# Fitting a Small Protein to a Mixed Surface on a DUF6128 Domain

The target is a DUF6128 domain-containing protein from Eubacteriales. Its binding site poses a mixed chemical problem: greasy side chains lie next to aromatic rings, histidines and charged groups, so a binder must bury oil in some places and pair charge in others.

Target sequence: MNTSNGSENVEQFIRYLYEYESDRPIRNVGFVKVETADDCTTIHIHGKGLRLGEETALKLYLFYPEEQVPVCVYQGEVTNVNPTINYRLVYTSEDTGVPEHYEAIAGILLMSESGRRYAAVWSDALLRISELRIWQEEPIPVTITEEILQKVVQDQEETVEPEQTAGQEEKQDVEVPLTEEEIDRYIEPTKPQIRKIQRQEIAMLPRCEWRVANNSFLLHGYYNYHYLILLEEENQMWLGVPGIYHRREAKAAEVFGFTRFVQAEQDESEENEMFGYWCRKVRHMRSK

Starting binder sequence: MKYSLKEIMEKLKENLSKEEVQEIELVQSGNFLYVFVIYNPKEISKNELKKKLYDILDEYFDEFMIFFFAFTEEEFEDQFIKR

Structure prediction before any mutation:
Amino acid sequence: MNTSNGSENVEQFIRYLYEYESDRPIRNVGFVKVETADDCTTIHIHGKGLRLGEETALKLYLFYPEEQVPVCVYQGEVTNVNPTINYRLVYTSEDTGVPEHYEAIAGILLMSESGRRYAAVWSDALLRISELRIWQEEPIPVTITEEILQKVVQDQEETVEPEQTAGQEEKQDVEVPLTEEEIDRYIEPTKPQIRKIQRQEIAMLPRCEWRVANNSFLLHGYYNYHYLILLEEENQMWLGVPGIYHRREAKAAEVFGFTRFVQAEQDESEENEMFGYWCRKVRHMRSK
Amino acid sequence: MKYSLKEIMEKLKENLSKEEVQEIELVQSGNFLYVFVIYNPKEISKNELKKKLYDILDEYFDEFMIFFFAFTEEEFEDQFIKR
Repeated sequence: MNTSNGSENVEQFIRYLYEYESDRPIRNVGFVKVETADDCTTIHIHGKGLRLGEETALKLYLFYPEEQVPVCVYQGEVTNVNPTINYRLVYTSEDTGVPEHYEAIAGILLMSESGRRYAAVWSDALLRISELRIWQEEPIPVTITEEILQKVVQDQEETVEPEQTAGQEEKQDVEVPLTEEEIDRYIEPTKPQIRKIQRQEIAMLPRCEWRVANNSFLLHGYYNYHYLILLEEENQMWLGVPGIYHRREAKAAEVFGFTRFVQAEQDESEENEMFGYWCRKVRHMRSK
Repeated sequence: MKYSLKEIMEKLKENLSKEEVQEIELVQSGNFLYVFVIYNPKEISKNELKKKLYDILDEYFDEFMIFFFAFTEEEFEDQFIKR
């Protein structure tokens, strides 16, 4: 076999492809050429005389050994294989079930619907082909680990202390009110404009408001609902945290400076009359 | 302190079905009590669960500032296991 020296860092070898009966190779049906590059492996599969009858497809597997048993990782179905197969498989560590098994791949297996088996094996160990197993991804149980608990608690506790109501800074705007007739003619009632934002978008507000991104009540709501809102009413901007209307939540919201609850529109909260947003005033962006 | 975390956990488990809630964890840090729940959204919504949690734990709010963290399995995986 002449090797082409135009490629970098390619290891290659050839192995015979055999038909198997139980654990014994009984007939040579071809060969595979295996080429290993930096981060992938290419297998060229060549075979003929596969004795497939009317079958025209084979299932292709990579396998690694566990206690002399092939654990087979499905790669797909190869069609147009009767009477010959000519196929090129490229695989990476993502194709071996568990990436750590990439270096442990010891061959390929082809299997017909009728149960004929063909394999090329490149480990030194004798393998019990008759006892092969098909690899299946184990479900990962979802559980709360101590590391996750500590991370969330740490994020929550790295915030500033609750706002204190020492000295009233809020002023009531003194405006000359329009008469009821002037209001009816001049201004129709409008719905508040609500915009969903992510926490990092608090940076769109003036710098004096940026501390609110670390507010404990805000972080708690953001952890649960994954968004915040900006609400604009008559030239006043409000930052809102999703939640439910409940006397205990209202107390927490007040302690952290979110003193207004705005019920969500019915389309957003189909059956949940108590869902809405705990809001606090924030300054507009400085430029018009 | 009048209450133990074991007592609180027992009260939560008595009032939440296993169909609704797969996992509950409690963490106390000073005056704060953090309640973590993985729940089944096919059985209960996030907002209904939070209301239940407030109702179940109502007597403890005079002792603790309580924060609820309610995740579906999908939300939990997305936040802490995947990416």

The target's Ile144, Ile148, Leu149, Val152 and Val153 form a greasy stretch. Around it lie the target's His220, Tyr223 and Phe256, and further off its charged Arg247, Arg248 and Glu249. The binder meets this surface with three strands and two helices. Its strands and last helix cover most of the greasy stretch, while its middle helix, residues 46 to 61, faces the charged groups.

Structures and binding effects alike are computed here, not measured. Each mutant is built from the working design, the best predicted so far, and replaces it only if predicted to bind better.

## Asn47Gln/Glu73Asp/Phe80Ala

With Asn47Gln/Glu73Asp/Phe80Ala, the overall complex is predicted to be much more loosely bound, so the starting design stays. In it, Asn47 on the middle helix hydrogen-bonds to the target's Tyr225 and touches its Ile244 and Asn272. On the last helix, Glu73 rests on the target's Val142, and Phe80 covers its Ile148 and Val152. The mutant's pose is too uncertain to read new contacts. Alanine is much smaller than phenylalanine, so lost greasy cover may contribute, but the three mutations cannot be separated.

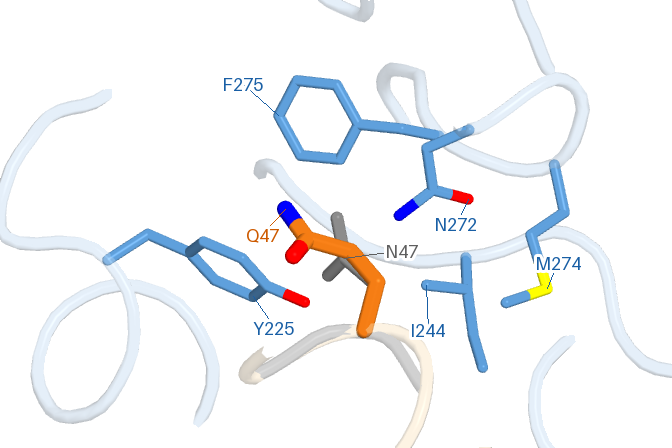
Asn47Gln, with the old side chain gray, the new one orange and the target's Tyr225, Ile244, Asn272, Met274 and Phe275 blue, the mutant laid onto the earlier pose. Throughout, dashed lines are the polar contacts of just the one model drawn; the description keeps to bonds found in a majority of the models.

## Glu23Asp/Phe67Thr/Phe69Trp

Glu23Asp/Phe67Thr/Phe69Trp likely makes the binder looser than the working design, which is kept. Glu23, on the first strand, hydrogen-bonds to the backbone of the target's Ile144 and touches Thr143. On the third strand, Phe67 packs against the target's His220 and Phe256, and Phe69 against its Val152, Gln156, His220 and Tyr223. The model gives no reliable placement for the mutant. One plausible factor is that threonine offers no aromatic ring to the target's Phe256.

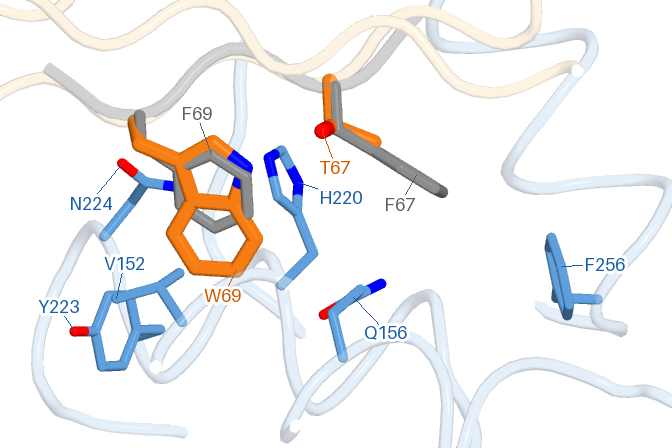
Phe69Trp and Phe67Thr beside the target's Val152, Gln156, His220, Tyr223, Asn224 and Phe256.

## Phe67Trp/Gln79Leu

The interaction between the target and the Phe67Trp/Gln79Leu variant is predicted to benefit, and this mutant becomes the working design. Phe67 touches the target's His220 and Phe256; Trp67 keeps both and adds Gln156, Ser216 and Phe217. On the last helix, Gln79 gives up a hydrogen bond to the target's His226, and Leu79 packs against that residue instead. The larger aromatic surface of tryptophan probably helps, though the separate share of Gln79Leu is unknown.

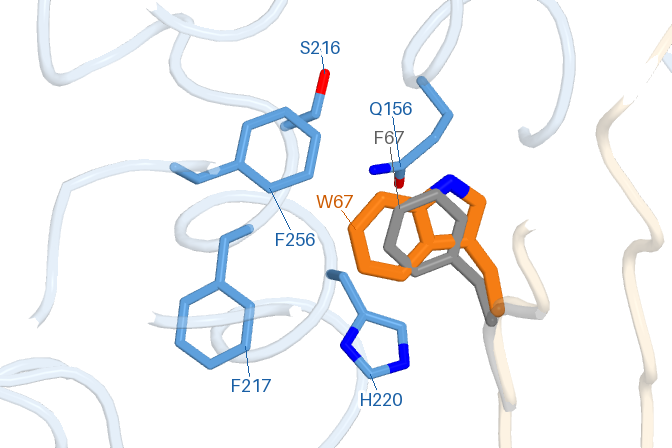
Phe67Trp among the target's Gln156, Ser216, Phe217, His220 and Phe256.

## Asp58Gly/Glu75Arg/Phe80Trp

Outcome of Asp58Gly/Glu75Arg/Phe80Trp: predicted to destabilize the complex strongly, so the working design is unchanged. Asp58, on the middle helix, forms salt bridges with the target's Arg247 and Arg248. On the last helix, Glu75 hydrogen-bonds to the target's His226, and Phe80 packs on its Ile148, Val152 and Tyr223. No new contacts can be trusted, because the mutant's position is unclear. Glycine has no charged side chain to answer the two arginines, a likely part of the loss.

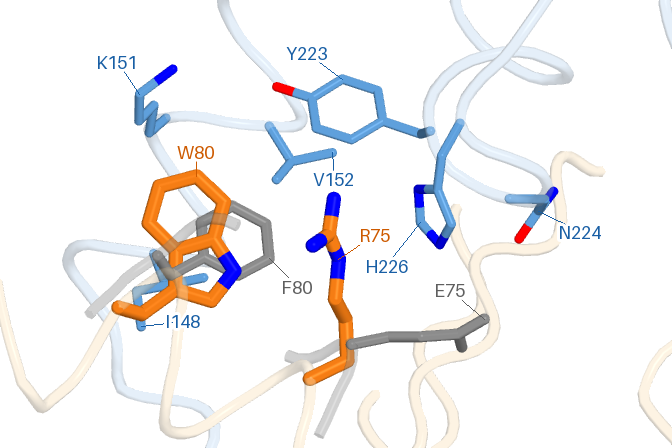
Phe80Trp and Glu75Arg near the target's Ile148, Lys151, Val152, Tyr223, Asn224 and His226, the mutant laid onto the earlier pose.

## Glu23Asp/Phe61Val

With Glu23Asp/Phe61Val, the overall complex is predicted to be more loosely bound, and the working design carries on. Glu23 loses its hydrogen bond to the backbone of the target's Ile144, and Asp23 only grazes Thr143 and Ile144. Val61, at the end of the middle helix, still touches the target's Arg248 as Phe61 did. Nearby, Asp58 loses its backbone hydrogen bond to Arg248, while Phe36 gains contact with the target's Ile144. Aspartate's shorter side chain may not reach as well as glutamate's.

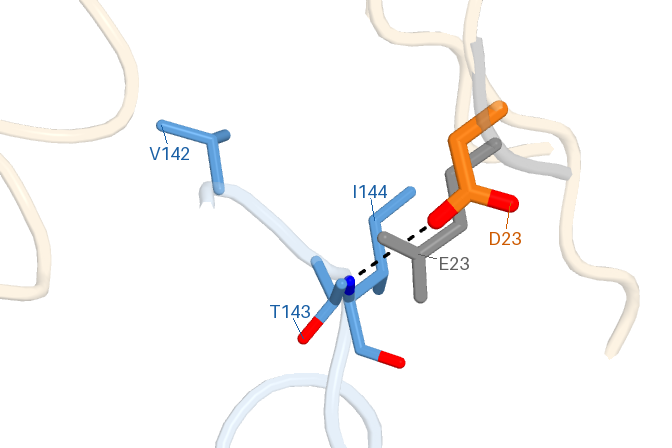
Glu23Asp beside the target's Val142, Thr143 and Ile144.

## Phe68Leu/Phe69Glu

Phe68Leu/Phe69Glu likely makes a far looser binder than the working design, which remains in place. On the third strand, residue 68 keeps its backbone hydrogen bond to the target's Asn224 but loses the one to His220. Phe69 had packed on the target's Val152, His220 and Tyr223; Glu69 holds only His220, partly through a hydrogen bond. The binder also shifts, and Glu23 and Glu25 lose contacts around the target's Ile144. A charged acid is probably a poor replacement for a ring against a greasy valine.

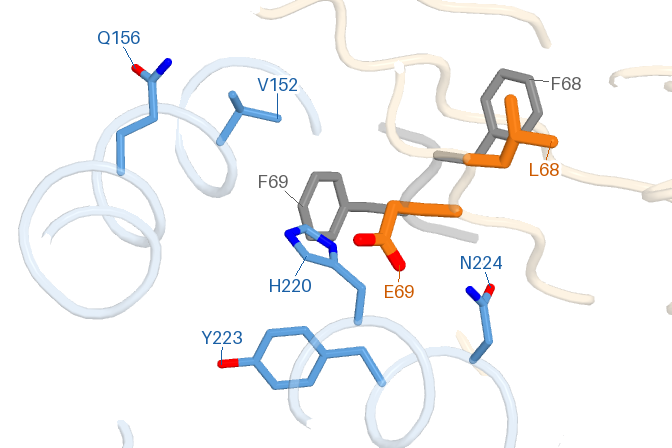
Phe69Glu and Phe68Leu facing the target's Val152, Gln156, His220, Tyr223 and Asn224.

## Ile38Val/Phe69Ile/Glu77Ile

The interaction between the target and the Ile38Val/Phe69Ile/Glu77Ile variant is predicted to suffer, so the working design stands. Ile38, on the second strand, touches the target's Val142 and Ile144, but Val38 has no lasting contact. Ile69 keeps the target's His220 but loses Val152 and Tyr223. On the last helix, Ile77 loses the touch on Val142 that Glu77 had. Both residue 38 and residue 69 become smaller, which may leave the greasy surface less well covered.

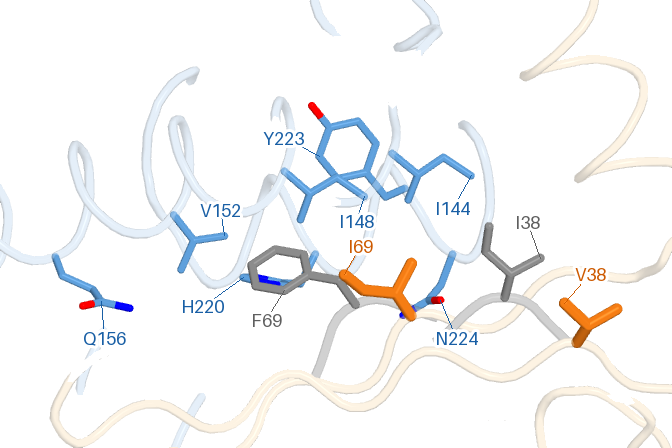
Phe69Ile and Ile38Val near the target's Ile144, Ile148, Val152, Gln156, His220, Tyr223 and Asn224.

## Ser29Lys/Ile38Phe/Asn47Met

Outcome of Ser29Lys/Ile38Phe/Asn47Met: predicted to destabilize the complex strongly, leaving the working design as it was. Ser29, on the first strand, hydrogen-bonds to the target's Glu157. Ile38 packs on the target's Val142 and Ile144, and Asn47 pairs with its Tyr225 while touching Ile244. The mutant cannot be placed with confidence. Methionine cannot replace asparagine's side-chain hydrogen bond, which may matter. Lysine's charge should suit Glu157, so charge at position 29 does not explain the result.

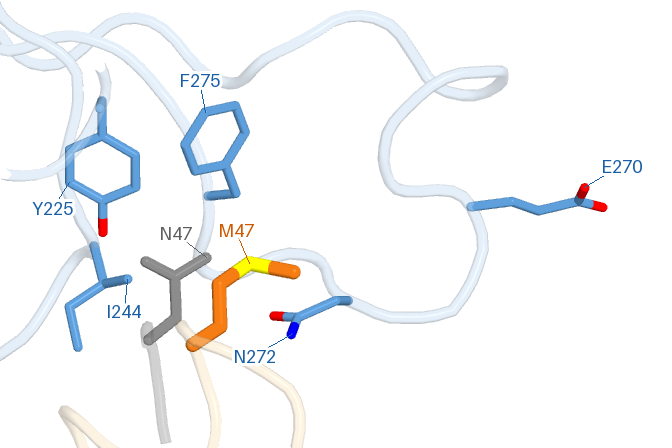
Asn47Met near the target's Tyr225, Ile244, Glu270, Asn272 and Phe275.

## Glu25Asp/Tyr34Phe/Phe69Arg

With Glu25Asp/Tyr34Phe/Phe69Arg, the overall complex is predicted to be much more loosely bound, and the working design is retained. Glu25, on the first strand, touches the target's Ile144 and Leu149; Asp25 has no stable contact. Tyr34, on the second strand, packs on Val153, Gln156 and Glu157 of the target and hydrogen-bonds to Glu157, whereas Phe34 meets only His220. Arg69 keeps Tyr223 alone. The whole binder moves, so these losses are entangled. Arginine's charge is a likely misfit where Phe69 met the target's Val152.

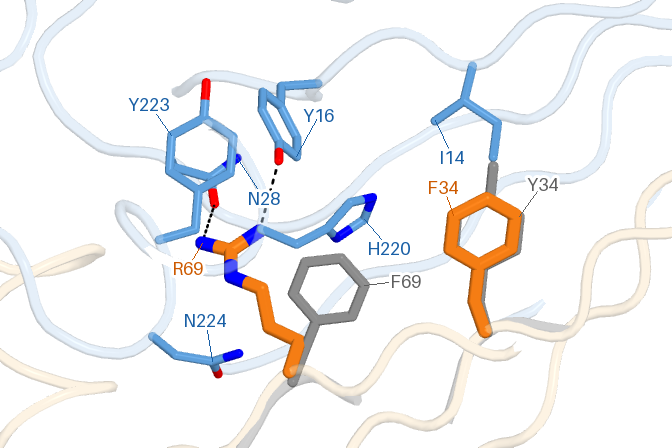
Phe69Arg and Tyr34Phe with the target's Ile14, Tyr16, Asn28, His220, Tyr223 and Asn224, the old binder laid onto the new pose.

## Tyr34Leu/Phe68Arg

Tyr34Leu/Phe68Arg likely makes a far looser binder than the working design, which is not replaced. Tyr34 combines packing on the target's Val153, Gln156 and Glu157 with a hydrogen bond to Glu157. Phe68 reaches the target's His220 and Asn224 through its backbone. The predicted pose is too doubtful to show what replaces these contacts. Leucine lacks tyrosine's hydroxyl and cannot make that side-chain hydrogen bond, a plausible part of the cost.

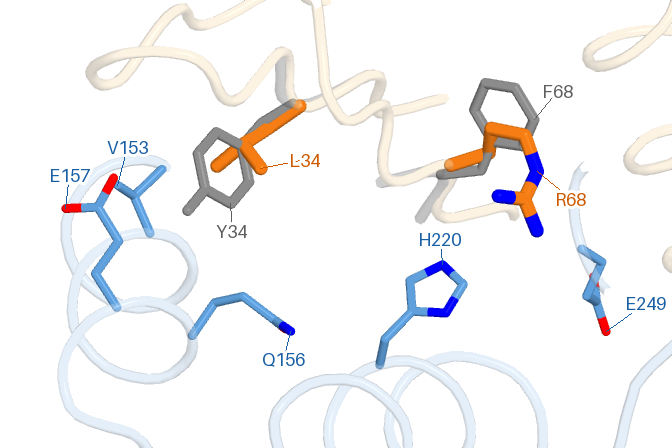
Tyr34Leu and Phe68Arg near the target's Val153, Gln156, Glu157, His220 and Glu249, the mutant laid onto the earlier pose.

## Glu25Leu/Trp67His/Phe69Ser

The interaction between the target and the Glu25Leu/Trp67His/Phe69Ser variant is predicted to suffer badly, so the working design holds. Glu25 touches the target's Ile144 and Leu149. Trp67 spreads over its Gln156, Ser216, Phe217, His220 and Phe256, and Phe69 covers Val152, His220 and Tyr223. The mutant has no dependable pose. Histidine and serine are smaller and more polar than the rings they replace, which probably weakens the aromatic cover.

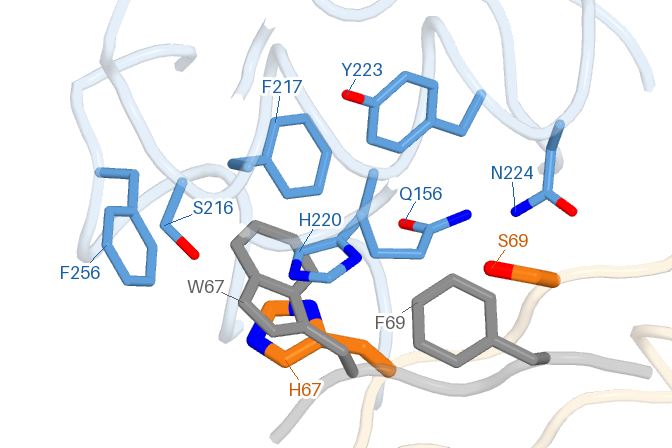
Trp67His and Phe69Ser among the target's Gln156, Ser216, Phe217, His220, Tyr223, Asn224 and Phe256.

## Phe36Ile/Trp67Thr

Outcome of Phe36Ile/Trp67Thr: predicted to destabilize the complex strongly, and the working design is kept. Phe36, on the second strand, packs on the target's Leu149 and Val152; Ile36 meets Ile148 instead. Thr67 keeps only His220 from the broad set of target residues under Trp67. The binder shifts, and Glu23 loses its contacts with the target's Thr143 and Ile144. The small threonine likely covers too little surface, though Phe36Ile may also contribute.

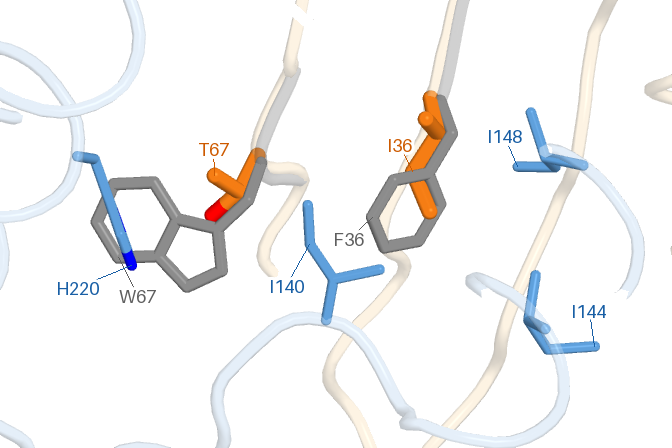
Trp67Thr and Phe36Ile with the target's Ile140, Ile144, Ile148 and His220, the old binder laid onto the new pose.

## Phe36Tyr/Asp55Phe

With Phe36Tyr/Asp55Phe, the overall complex is predicted to be more loosely bound, so the working design remains. Tyr36 trades the target's Leu149 and Val152 for Ile148. On the middle helix, Asp55 hydrogen-bonds to the target's His246, but Phe55 finds no lasting partner. The pose moves; Lys51 gains the target's Ile244, while Glu23 loses Thr143 and Ile144. Tyrosine's added hydroxyl may sit poorly against greasy residues, but the loss at position 55 is mixed in.

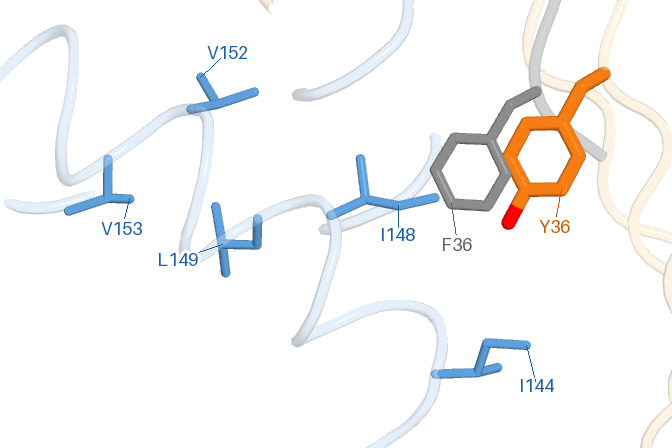
Phe36Tyr near the target's Ile144, Ile148, Leu149, Val152 and Val153.

## Leu57Ala/Asp58Glu/Ala70Val

Leu57Ala/Asp58Glu/Ala70Val likely makes a far tighter binder than the working design, and it takes over that role. Residue 57, on the middle helix, has no steady target contact before or after. Glu58 keeps the salt bridges to the target's Arg247 and Arg248 but loses Asp58's backbone hydrogen bond to Arg248. Val70, on the third strand, keeps the backbone hydrogen bond to the target's Asn224. Lys50 gains contact with Ile244. These modest changes do not explain so large a predicted gain, nor show which mutation drives it.

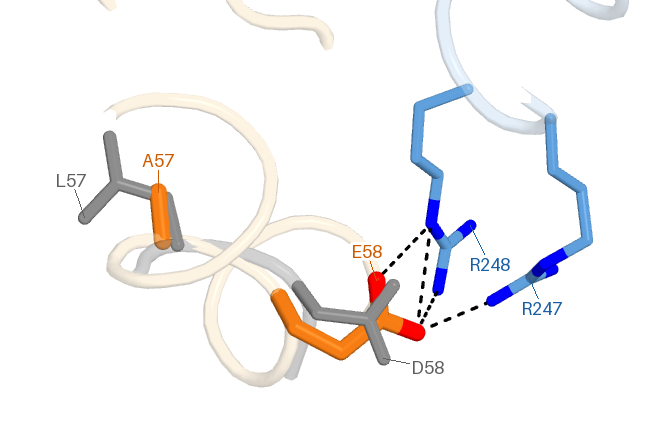
Asp58Glu and Leu57Ala near the target's Arg247 and Arg248.

## Val70His/Glu77Arg

The interaction between the target and the Val70His/Glu77Arg variant is predicted to suffer, so the working design stays. His70 keeps the backbone hydrogen bond to the target's Asn224 and even adds packing on Asn224 and Tyr225. Arg77, however, loses Glu77's touch on the target's Val142. The binder shifts, and Glu23 and Glu25 lose contacts with Ile144. The bulkier histidine may help force that shift, but Glu77Arg could do so too.

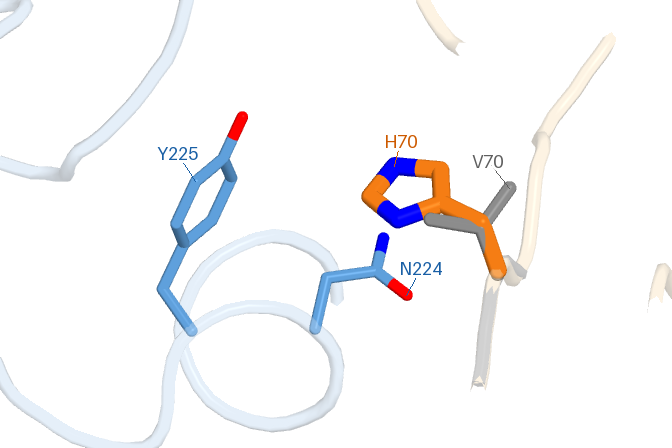
Val70His beside the target's Asn224 and Tyr225, the old binder laid onto the new pose.

## Glu77Tyr/Ile81Met

Outcome of Glu77Tyr/Ile81Met: predicted to leave the complex essentially unchanged, so the working design is not replaced. Tyr77 makes only a faint touch on the target's Val142, where Glu77 packed more firmly. Met81, near the end of the last helix, gains contact with that same valine, which Ile81 did not reach. The gain and the loss may roughly cancel.

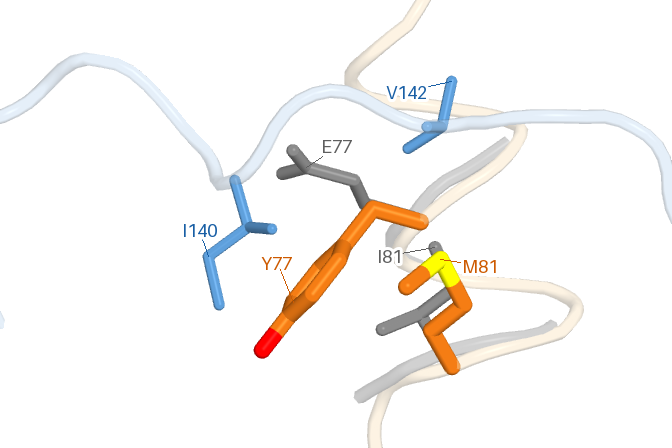
Glu77Tyr and Ile81Met near the target's Ile140 and Val142.

## The final design

The best design carries Phe67Trp/Gln79Leu and Leu57Ala/Asp58Glu/Ala70Val. It is predicted to bind far more tightly than the starting design; whether it binds in reality is unknown.

Final binder sequence: MKYSLKEIMEKLKENLSKEEVQEIELVQSGNFLYVFVIYNPKEISKNELKKKLYDIAEEYFDEFMIWFFVFTEEEFEDLFIKR

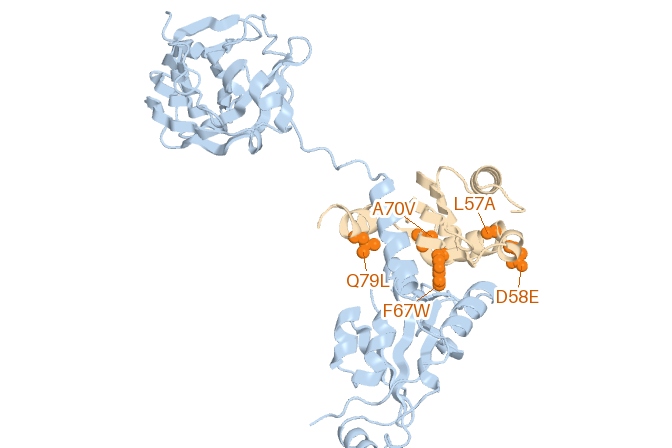
The whole final complex, with the target pale blue, the binder pale orange and the side chains that differ from the start shown as orange spheres.

## What this target wants from a binder

The predictions favor broad aromatic cover on the third strand. At position 67, tryptophan came with a gain, while threonine and histidine came with losses. At 69, phenylalanine outlasted tryptophan, isoleucine, serine, glutamate and arginine, so ring size alone is not the rule. Every one of these mutants carried other changes, so the evidence is suggestive.

Against the target's greasy stretch, the predictions favor keeping Phe36, Ile38 and Phe80. Changes to larger as well as smaller side chains at 38 and 80 came with losses, which hints at a close fit. Tyr34 is best left able both to pack and to hydrogen-bond to the target's Glu157.

Polar positions need the right length as well as the right charge. Glu23 seems preferable to aspartate near the target's Ile144, and Asn47 to glutamine or methionine near its Tyr225. At 58, an acid suits the target's Arg247 and Arg248: glutamate sits in the best design, while glycine appeared in a much weaker one. Valine at 70 is favored over histidine, though its own contribution is not isolated.

What to avoid, on these predictions, is charge at 69, small or polar replacements at 67, and changes that shift the binder and loosen Glu23 from the target's Ile144. Position 77 looks more tolerant, since tyrosine there, paired with Ile81Met, made little difference.